# Mutating a nanobody against Gelidium glutaredoxin

The target is glutaredoxin from Gelidium: MNIDNIINNYAIVIFIKGEASNPKCIYSVKVIDILNELNVPYKAINILCSPGMKEELKTYSNWPTIPQIYIDGEFIGGVDIITEMYYKKELQEILEVLLNS

The starting nanobody, numbered sequentially along its chain: QVQLVESGGGLVQAGGSLRLSCAVSGRIRIFSALGWFRQAPGKEREFVATIGWSISSTLYADSVKGRFTISRDTAKNMVFLQMNSLKIEDTALYYCAVGRLVAGRLFSSEGAVDYWGQGTQVTVSS

A model of the two together, with the target as the first chain:
């Protein structure tokens, strides 16, 4: 799977364990809950469907864990960074600029 | 490629005010941060203030808190520094700077800066 192609074709891409409708880890649930609460469109990729994808993502982003969140083609962080940005209202500000421009 | 042009510097008496402007040409990415650094003669360039391009968060050096205000106008691709209650020690060459958020946070060191302006001189006299 080509990570560059995916992250550049959608405004928001998340790489998670499981499906958006049925995530398989609590950290993936947290990211999904944040994005759903903000009512923004996103592309969810289940890394469990592609052997080796976790290692590809770790190399691509230089970030060791899943979930990984990409916005406007850029790696933003994992669950801790996105959660912090959400509570500080910074995530909402960025998404408003992205989706209303 | 981003180009930065500062303006608004000049000579001002202590206690006075100046407003610096930075016009940014080129594409500013959504996760950019913009800011101001300054360099007095014979000293190293020091952090003054940063602001997020797409977030309203700001960060100030302790020496300017309460006196300086950074702001931006995303529609005009401009960043501003309102400098009030100026002191003689504020005399410096002021540089506009652009970098990226690092792990979602504003930068405060020149190592995180990707592009610099040429600077605008601020001289505060007694």
């Amino acid at each position: 799977m080509n990570i560059d192609n995916i992250i550049n074709n959608y405004a928001i891409v998340i790489f998670i364990k499981g499906e958006a409708s049925n995530p398989k880890c609590i950290y993936s649930v947290k990211v999904i809950d944040i994005l759903n609460e903000l009512n923004v469109p996103y592309k969810a990729i289940n890394i469990l469907c592609s052997p080796g994808m976790k290692e590809e993502l770790k190399t691509y982003s230089n970030w060791p864990t899943i979930p990984q969140i990409y916005i406007d083609g850029e790696f933003i962080g994992g669950v801790d960074i996105i959660t912090e940005m959400y509570y500080k209202k910074e995530l909402q500000e960025i998404l408003e600029v992205l989706l209303n421009s | 490629q981003v180009q930065l042009v500062e303006s608004g510097g000049g000579l001002v008496q202590a206690g006075g005010s100046l407003r610096l402007s930075c016009a940014v040409s080129g594409r500013i990415r959504i996760f950019s941060a913009l800011g101001w650094f300054r360099q007095a003669p014979g000293k190293e360039r020091e952090f003054v203030a940063t602001i997020g391009w797409s977030i309203s968060s700001t960060l100030y050096a302790d020496s300017v808190k309460g006196r300086f205000t950074i702001s931006r106008d995303t529609a005009k691709n401009m960043v501003f520094l309102q400098m009030n209650s100026l002191k003689i020690e504020d005399t410096a060459l002021y540089y506009c700077a652009v970098g990226r958020l690092v792990a979602g946070r504003l930068f405060s060191s020149e190592g995180a800066v990707d592009y610099w302006g040429q600077g605008t001189q601020v001289t505060v006299s007694s």

All structures and binding effects here are computed, and none has been tested experimentally.

## 1. A103L

Should the binder's A103L mutation be kept or cut? Kept, since predicted binding improves. In CDR3, alanine only grazes target I81, whereas the longer leucine packs against target W63. Covering that aromatic ring with a nonpolar side chain probably explains the gain. This mutant becomes the baseline, the best design so far, on which further mutations are made.

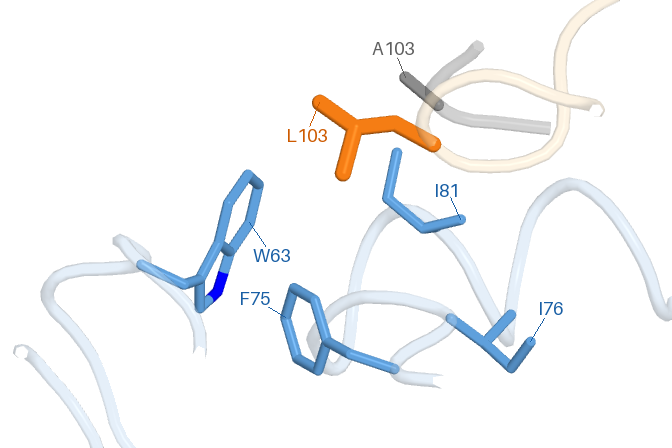
A103L near target W63, F75 and I81, with the old side chain gray, the new one orange and target residues blue. The close-ups each come from a single predicted structure, whose polar contacts are dashed; the discussion ignores those that don't recur across predictions.

## 2. R105K and A112E

Would R105K with A112E tighten or loosen the grip on the target? Tighten it, the model suggests. The contacts do not explain why: in CDR3, R105 forms a salt bridge with target E84 that lysine does not hold steadily here, and position 112 has no steady contact before or after. Neither mutation can be credited alone, and both join the baseline.

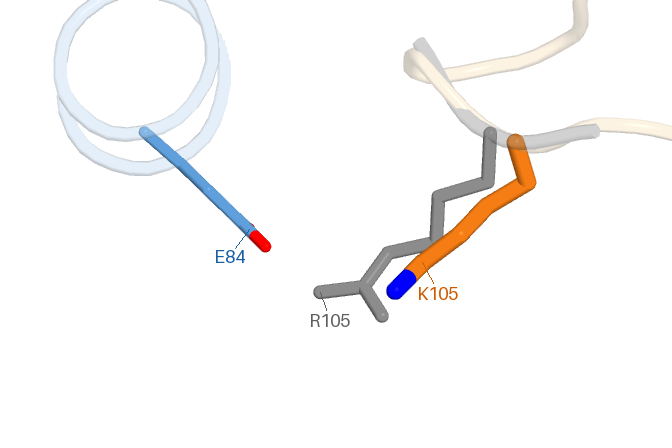
R105K beside target E84.

## 3. L103A

Is L103A likely to make the binder stickier? No, it is predicted to be far less sticky. Returning to alanine gives up the packing on target W63 and leaves only glancing contact with target I76 and I81. A methyl group seems too short to reach the tryptophan, so leucine stays.

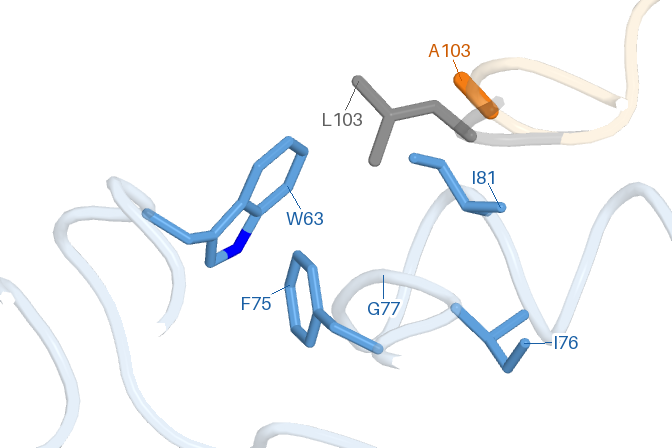
L103A among target W63, F75, I76 and I81.

## 4. L103S

Is the L103S version a better binder than the baseline? No, it is predicted to be much poorer. Leucine packs on target W63, but with serine the model cannot place the binder reliably. A small, polar side chain is presumably a poor match for this hydrophobic patch.

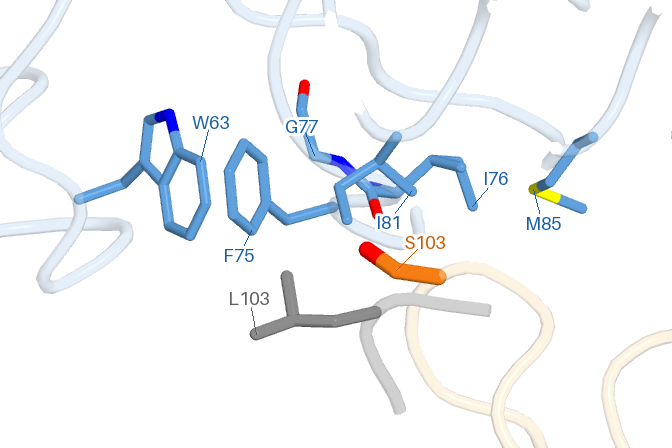
L103S laid onto the earlier design's pose, near target W63, F75 and I81.

## 5. R29L and S54D

What is the call on R29L with S54D? Cut them; computed binding worsens sharply, and no dependable binding position emerges. Leucine cannot make the salt bridge from R29 in CDR1 to target E74. In CDR2, aspartate puts a negative charge where serine brushes target E93, I94 and V97, an acidic and greasy neighborhood. Either could be responsible.

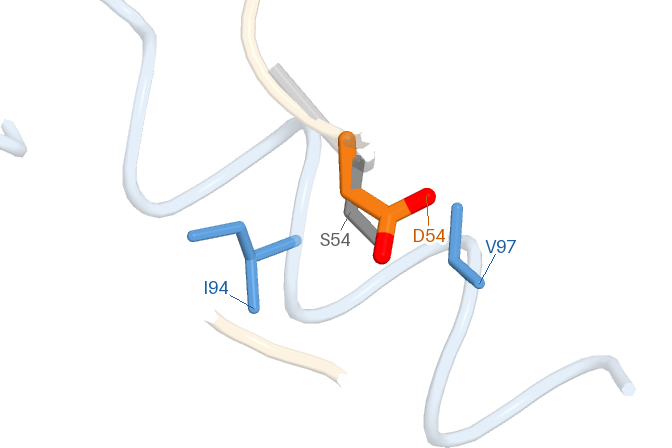
S54D beside target I94 and V97.

## 6. I55L

Does I55L tighten or loosen the hold? It loosens it in the model. Both isomers at this CDR2 position pack against E90, E93 and I94 on a target helix, but the binder's S57 loses its hydrogen bond to target E90. Leucine's different branching may shift the loop enough to break that bond, so isoleucine stays.

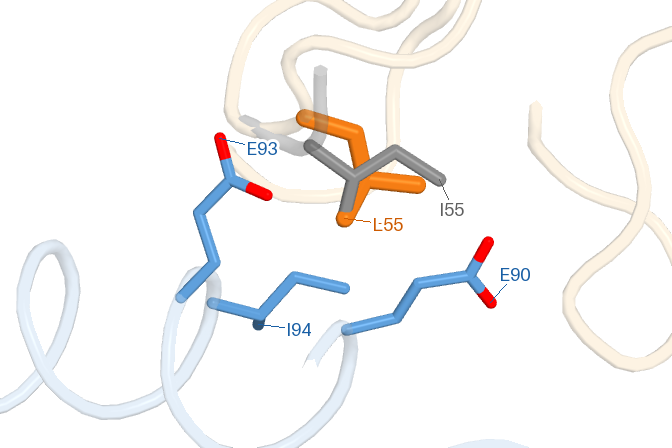
I55L against target E90, E93 and I94.

## 7. R29Y and S57G

Should R29Y with S57G make the binder stickier? No, far less sticky by prediction, and how the mutant would sit on the target is uncertain. Tyrosine lacks the charge that pairs with target E74, and glycine lacks the hydroxyl that serine offers target E90. Losing polar anchors in CDR1 and CDR2 together is a plausible cause.

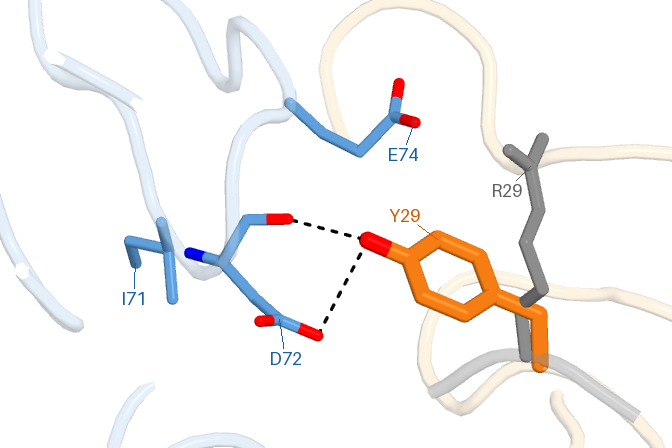
R29Y near target I71, D72 and E74.

## 8. S56F and S57F

Does the S56F and S57F version outdo the baseline? No, it is expected to bind far more weakly, and the model settles on no convincing complex. The binder's S56 hydrogen-bonds to target E93 through both backbone and side chain, while S57 bonds to target E90. Phenylalanines remove both hydroxyls and would probably crowd these glutamates with nonpolar rings.

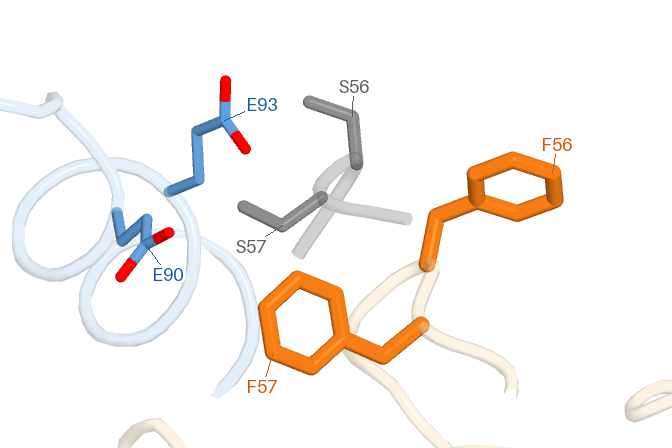
S56F and S57F facing target E90 and E93.

## 9. I55K

Is I55K worth keeping? No, predicted binding falls steeply, leaving no trustworthy arrangement to inspect. Lysine might seem suited to target E90 and E93, but isoleucine packs against them and against target I94. Given the leucine result too, this position appears to need isoleucine's compact, nonpolar shape more than an opposite charge.

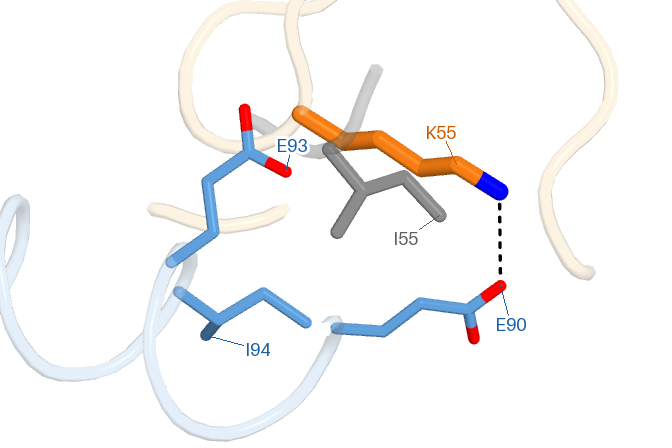
I55K near target E90, E93 and I94.

## 10. I30K and S54F

Would I30K with S54F firm up or weaken the grip? Weaken it greatly, according to a model that no longer docks the binder with confidence. In CDR1, I30 rests on target D72, I94, V97 and L98, a mostly hydrophobic site where lysine's charge may be costly. Phenylalanine at 54 may also be too large for the space beside target I94 and V97.

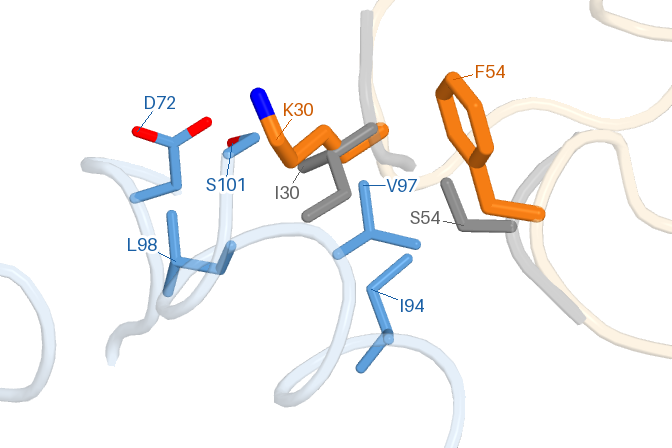
I30K and S54F near target D72, I94, V97 and L98.

## 11. I30L and S56Y

Are I30L and S56Y likely to add stickiness? No, the prediction is for much less, with the binder's placement unresolved. Leucine stays nonpolar but changes the shape presented to target I94, V97 and L98. Tyrosine carries its hydroxyl much farther out than serine, probably too far to preserve the bond to target E93. Their effects cannot be separated.

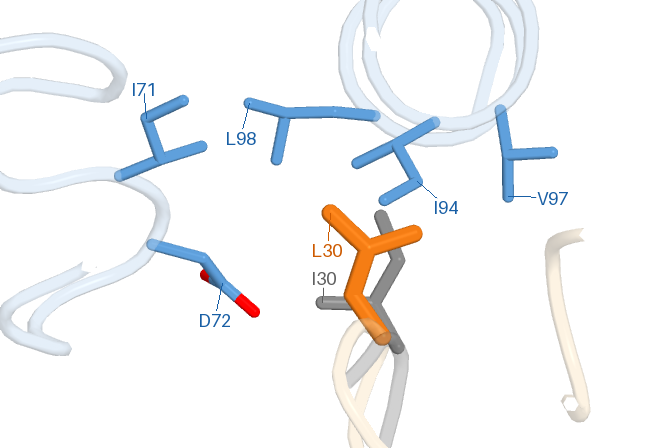
I30L near target D72, I94, V97 and L98.

## 12. I30Y and F31Y

Is the binder better with I30Y and F31Y? No, it is computed to be far poorer, with no credible bound structure. In the baseline, F31 packs on target I71, E74, I76 and I94, next to the patch that I30 covers. The tyrosines add bulk and hydroxyl groups, which this largely nonpolar surface may struggle to accommodate.

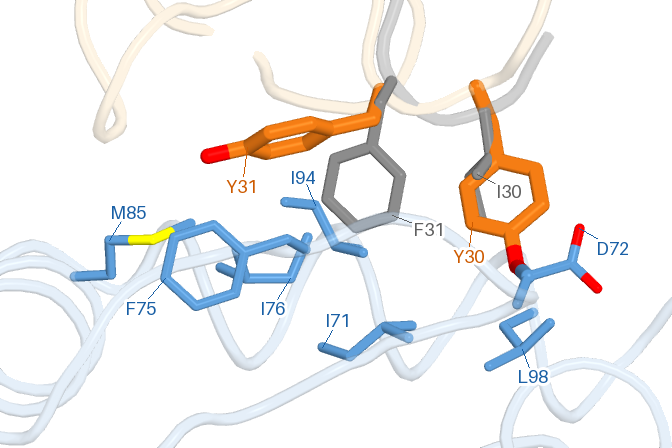
I30Y and F31Y among target I71, I76, I94 and L98.

## 13. S54P and L103Y

Keep or cut S54P with L103Y? Cut; modeled binding is much worse. Proline packs on target I94 and V97, which serine only skims, and tyrosine reaches target F75 and I81 as well as W63. In CDR1, however, I30 loses its packing on target V97 and F31 on target E74. The new contacts may come at the cost of displacing that loop.

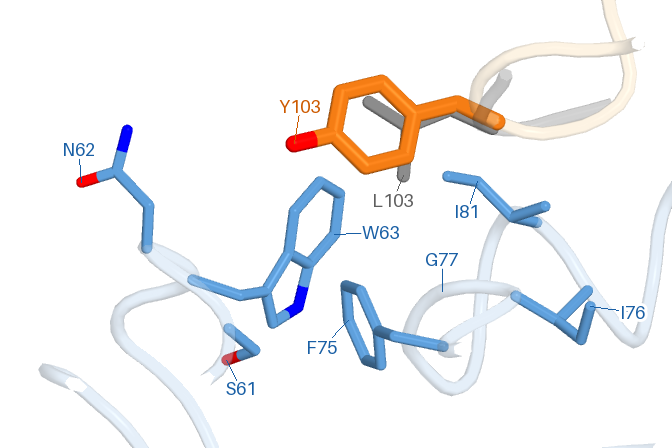
L103Y among target W63, F75 and I81.

## 14. F31L and S57T

Would F31L with S57T tighten or loosen the grip? Tighten it, by prediction. Leucine keeps phenylalanine's contacts with target I71, E74 and I94 but lets go of I76. Threonine preserves the hydrogen bond to target E90, and the binder's S54 now packs on target V97. The loops may settle more comfortably, though neither mutation is tested alone. Both enter the baseline.

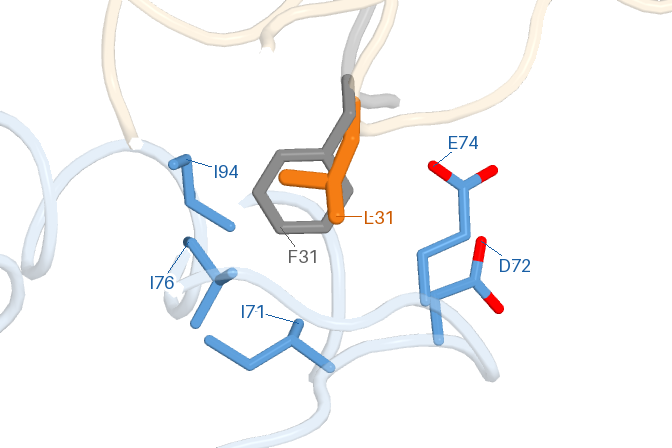
F31L beside target I71, E74, I76 and I94.

## 15. T57L and G104Y

Is T57L with G104Y likely to be stickier? No, it is expected to be far less so. Glycine in CDR3 lightly touches target I76, I81, M85 and E90, whereas tyrosine packs on target E84, M85 and E90. It also hydrogen-bonds to E90, a bond that leucine at 57 gives up. CDR1 gains packing, but the binder's I55 loses contact with target E93. Disturbing CDR2's hold on the helix may outweigh the additions.

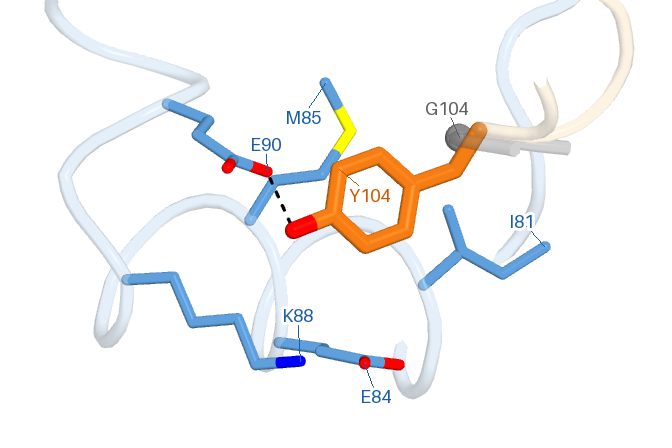
G104Y near target E84, M85 and E90.

## 16. R29K and L31F

Does the R29K and L31F version beat the baseline? No, it is a poorer binder in the model. Phenylalanine regains target I76, and the binder's I30 picks up target D72. Lysine, though, only brushes target E74, where arginine both packs and forms a salt bridge. That loss may matter, but the return to phenylalanine could also contribute.

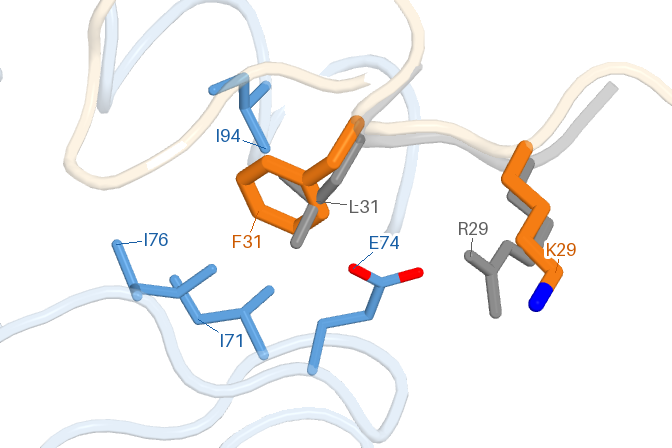
R29K and L31F near target I71, E74, I76 and I94.

## 17. G104K

Does G104K deserve a place? No, predicted binding drops heavily. Unlike glycine, lysine packs on target I81 and M85 and forms salt bridges with target E84 and E90, though it also approaches the like charge of target K88. The binder's L31 trades target I94 for I76, L103 gains target I81, and I55 loses target E93. As with tyrosine, a large side chain here seems to push the neighboring loops out of position.

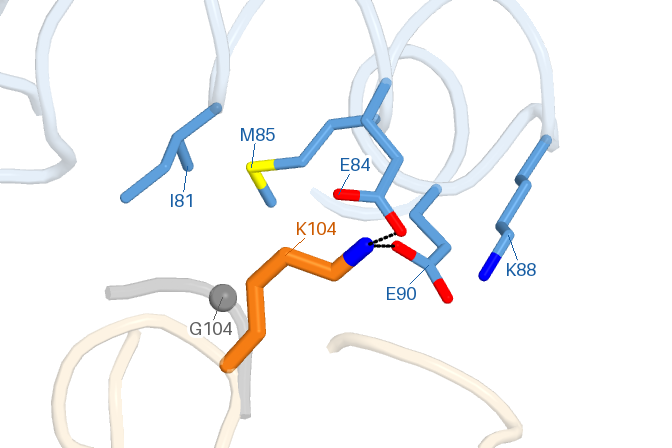
G104K among target E84, M85, K88 and E90.

## 18. I30V and L103V

Would I30V with L103V strengthen or slacken the hold? Slacken it considerably, the model indicates. Valine at 30 keeps target V97 and L98 and adds I94. Valine at 103 still meets target W63 but misses F75, which leucine reaches in this baseline. Shorter side chains may fill these sites less well, though the contacts only partly explain so large a drop.

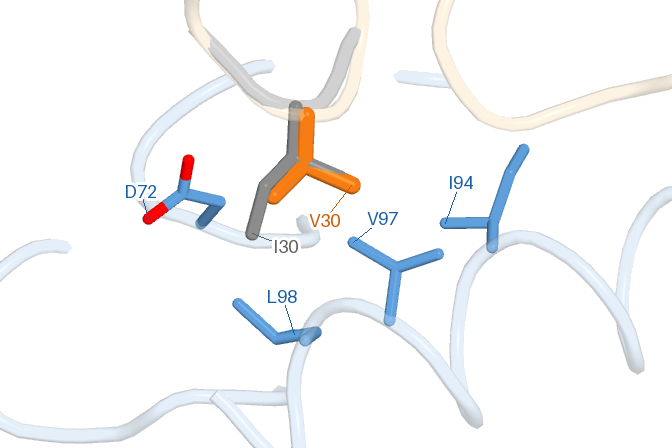
I30V beside target I94, V97 and L98.

## What does this target want from a binder?

The best design is mutant 14, which carries F31L, S57T, A103L, R105K and A112E and is predicted to bind far better than the start: QVQLVESGGGLVQAGGSLRLSCAVSGRIRILSALGWFRQAPGKEREFVATIGWSISTTLYADSVKGRFTISRDTAKNMVFLQMNSLKIEDTALYYCAVGRLVLGKLFSSEGEVDYWGQGTQVTVSS

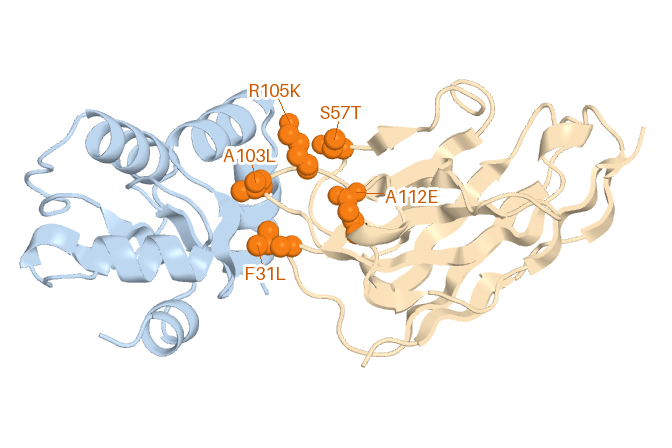
The final complex, with the target pale blue, the binder pale orange and side chains that differ from the start as orange spheres.

The predictions favor medium-sized aliphatic side chains on the hydrophobic patches. The binder's I30 covers target V97 and L98, L31 meets target I71 and I94, I55 lies along target E90, E93 and I94, and L103 packs on target W63 and F75. Shape appears to matter, since even leucine at 55 lowers predicted binding.

The target's acidic residues are best met by small hydroxyl side chains and positive charges. Binder S56 and T57 hydrogen-bond to target E93 and E90, and R29 pairs with target E74. The final model, which is a confident one, also shows salt bridges from binder R27 to target D72, R100 to E74 and K105 to E84, although that lysine lies near target K88. The roles of R27 and R100 are not probed by any mutation.

The predictions argue against shrinking 103, putting lysine at 55, or replacing glycine at 104 with a large residue. Mutants that replace R29 or I30, change S54, or strip the small hydroxyl side chains from 56 and 57 also fare worse, though always with paired mutations that blur the cause. Extra contacts are no guarantee of better predicted binding, especially when they disturb existing ones.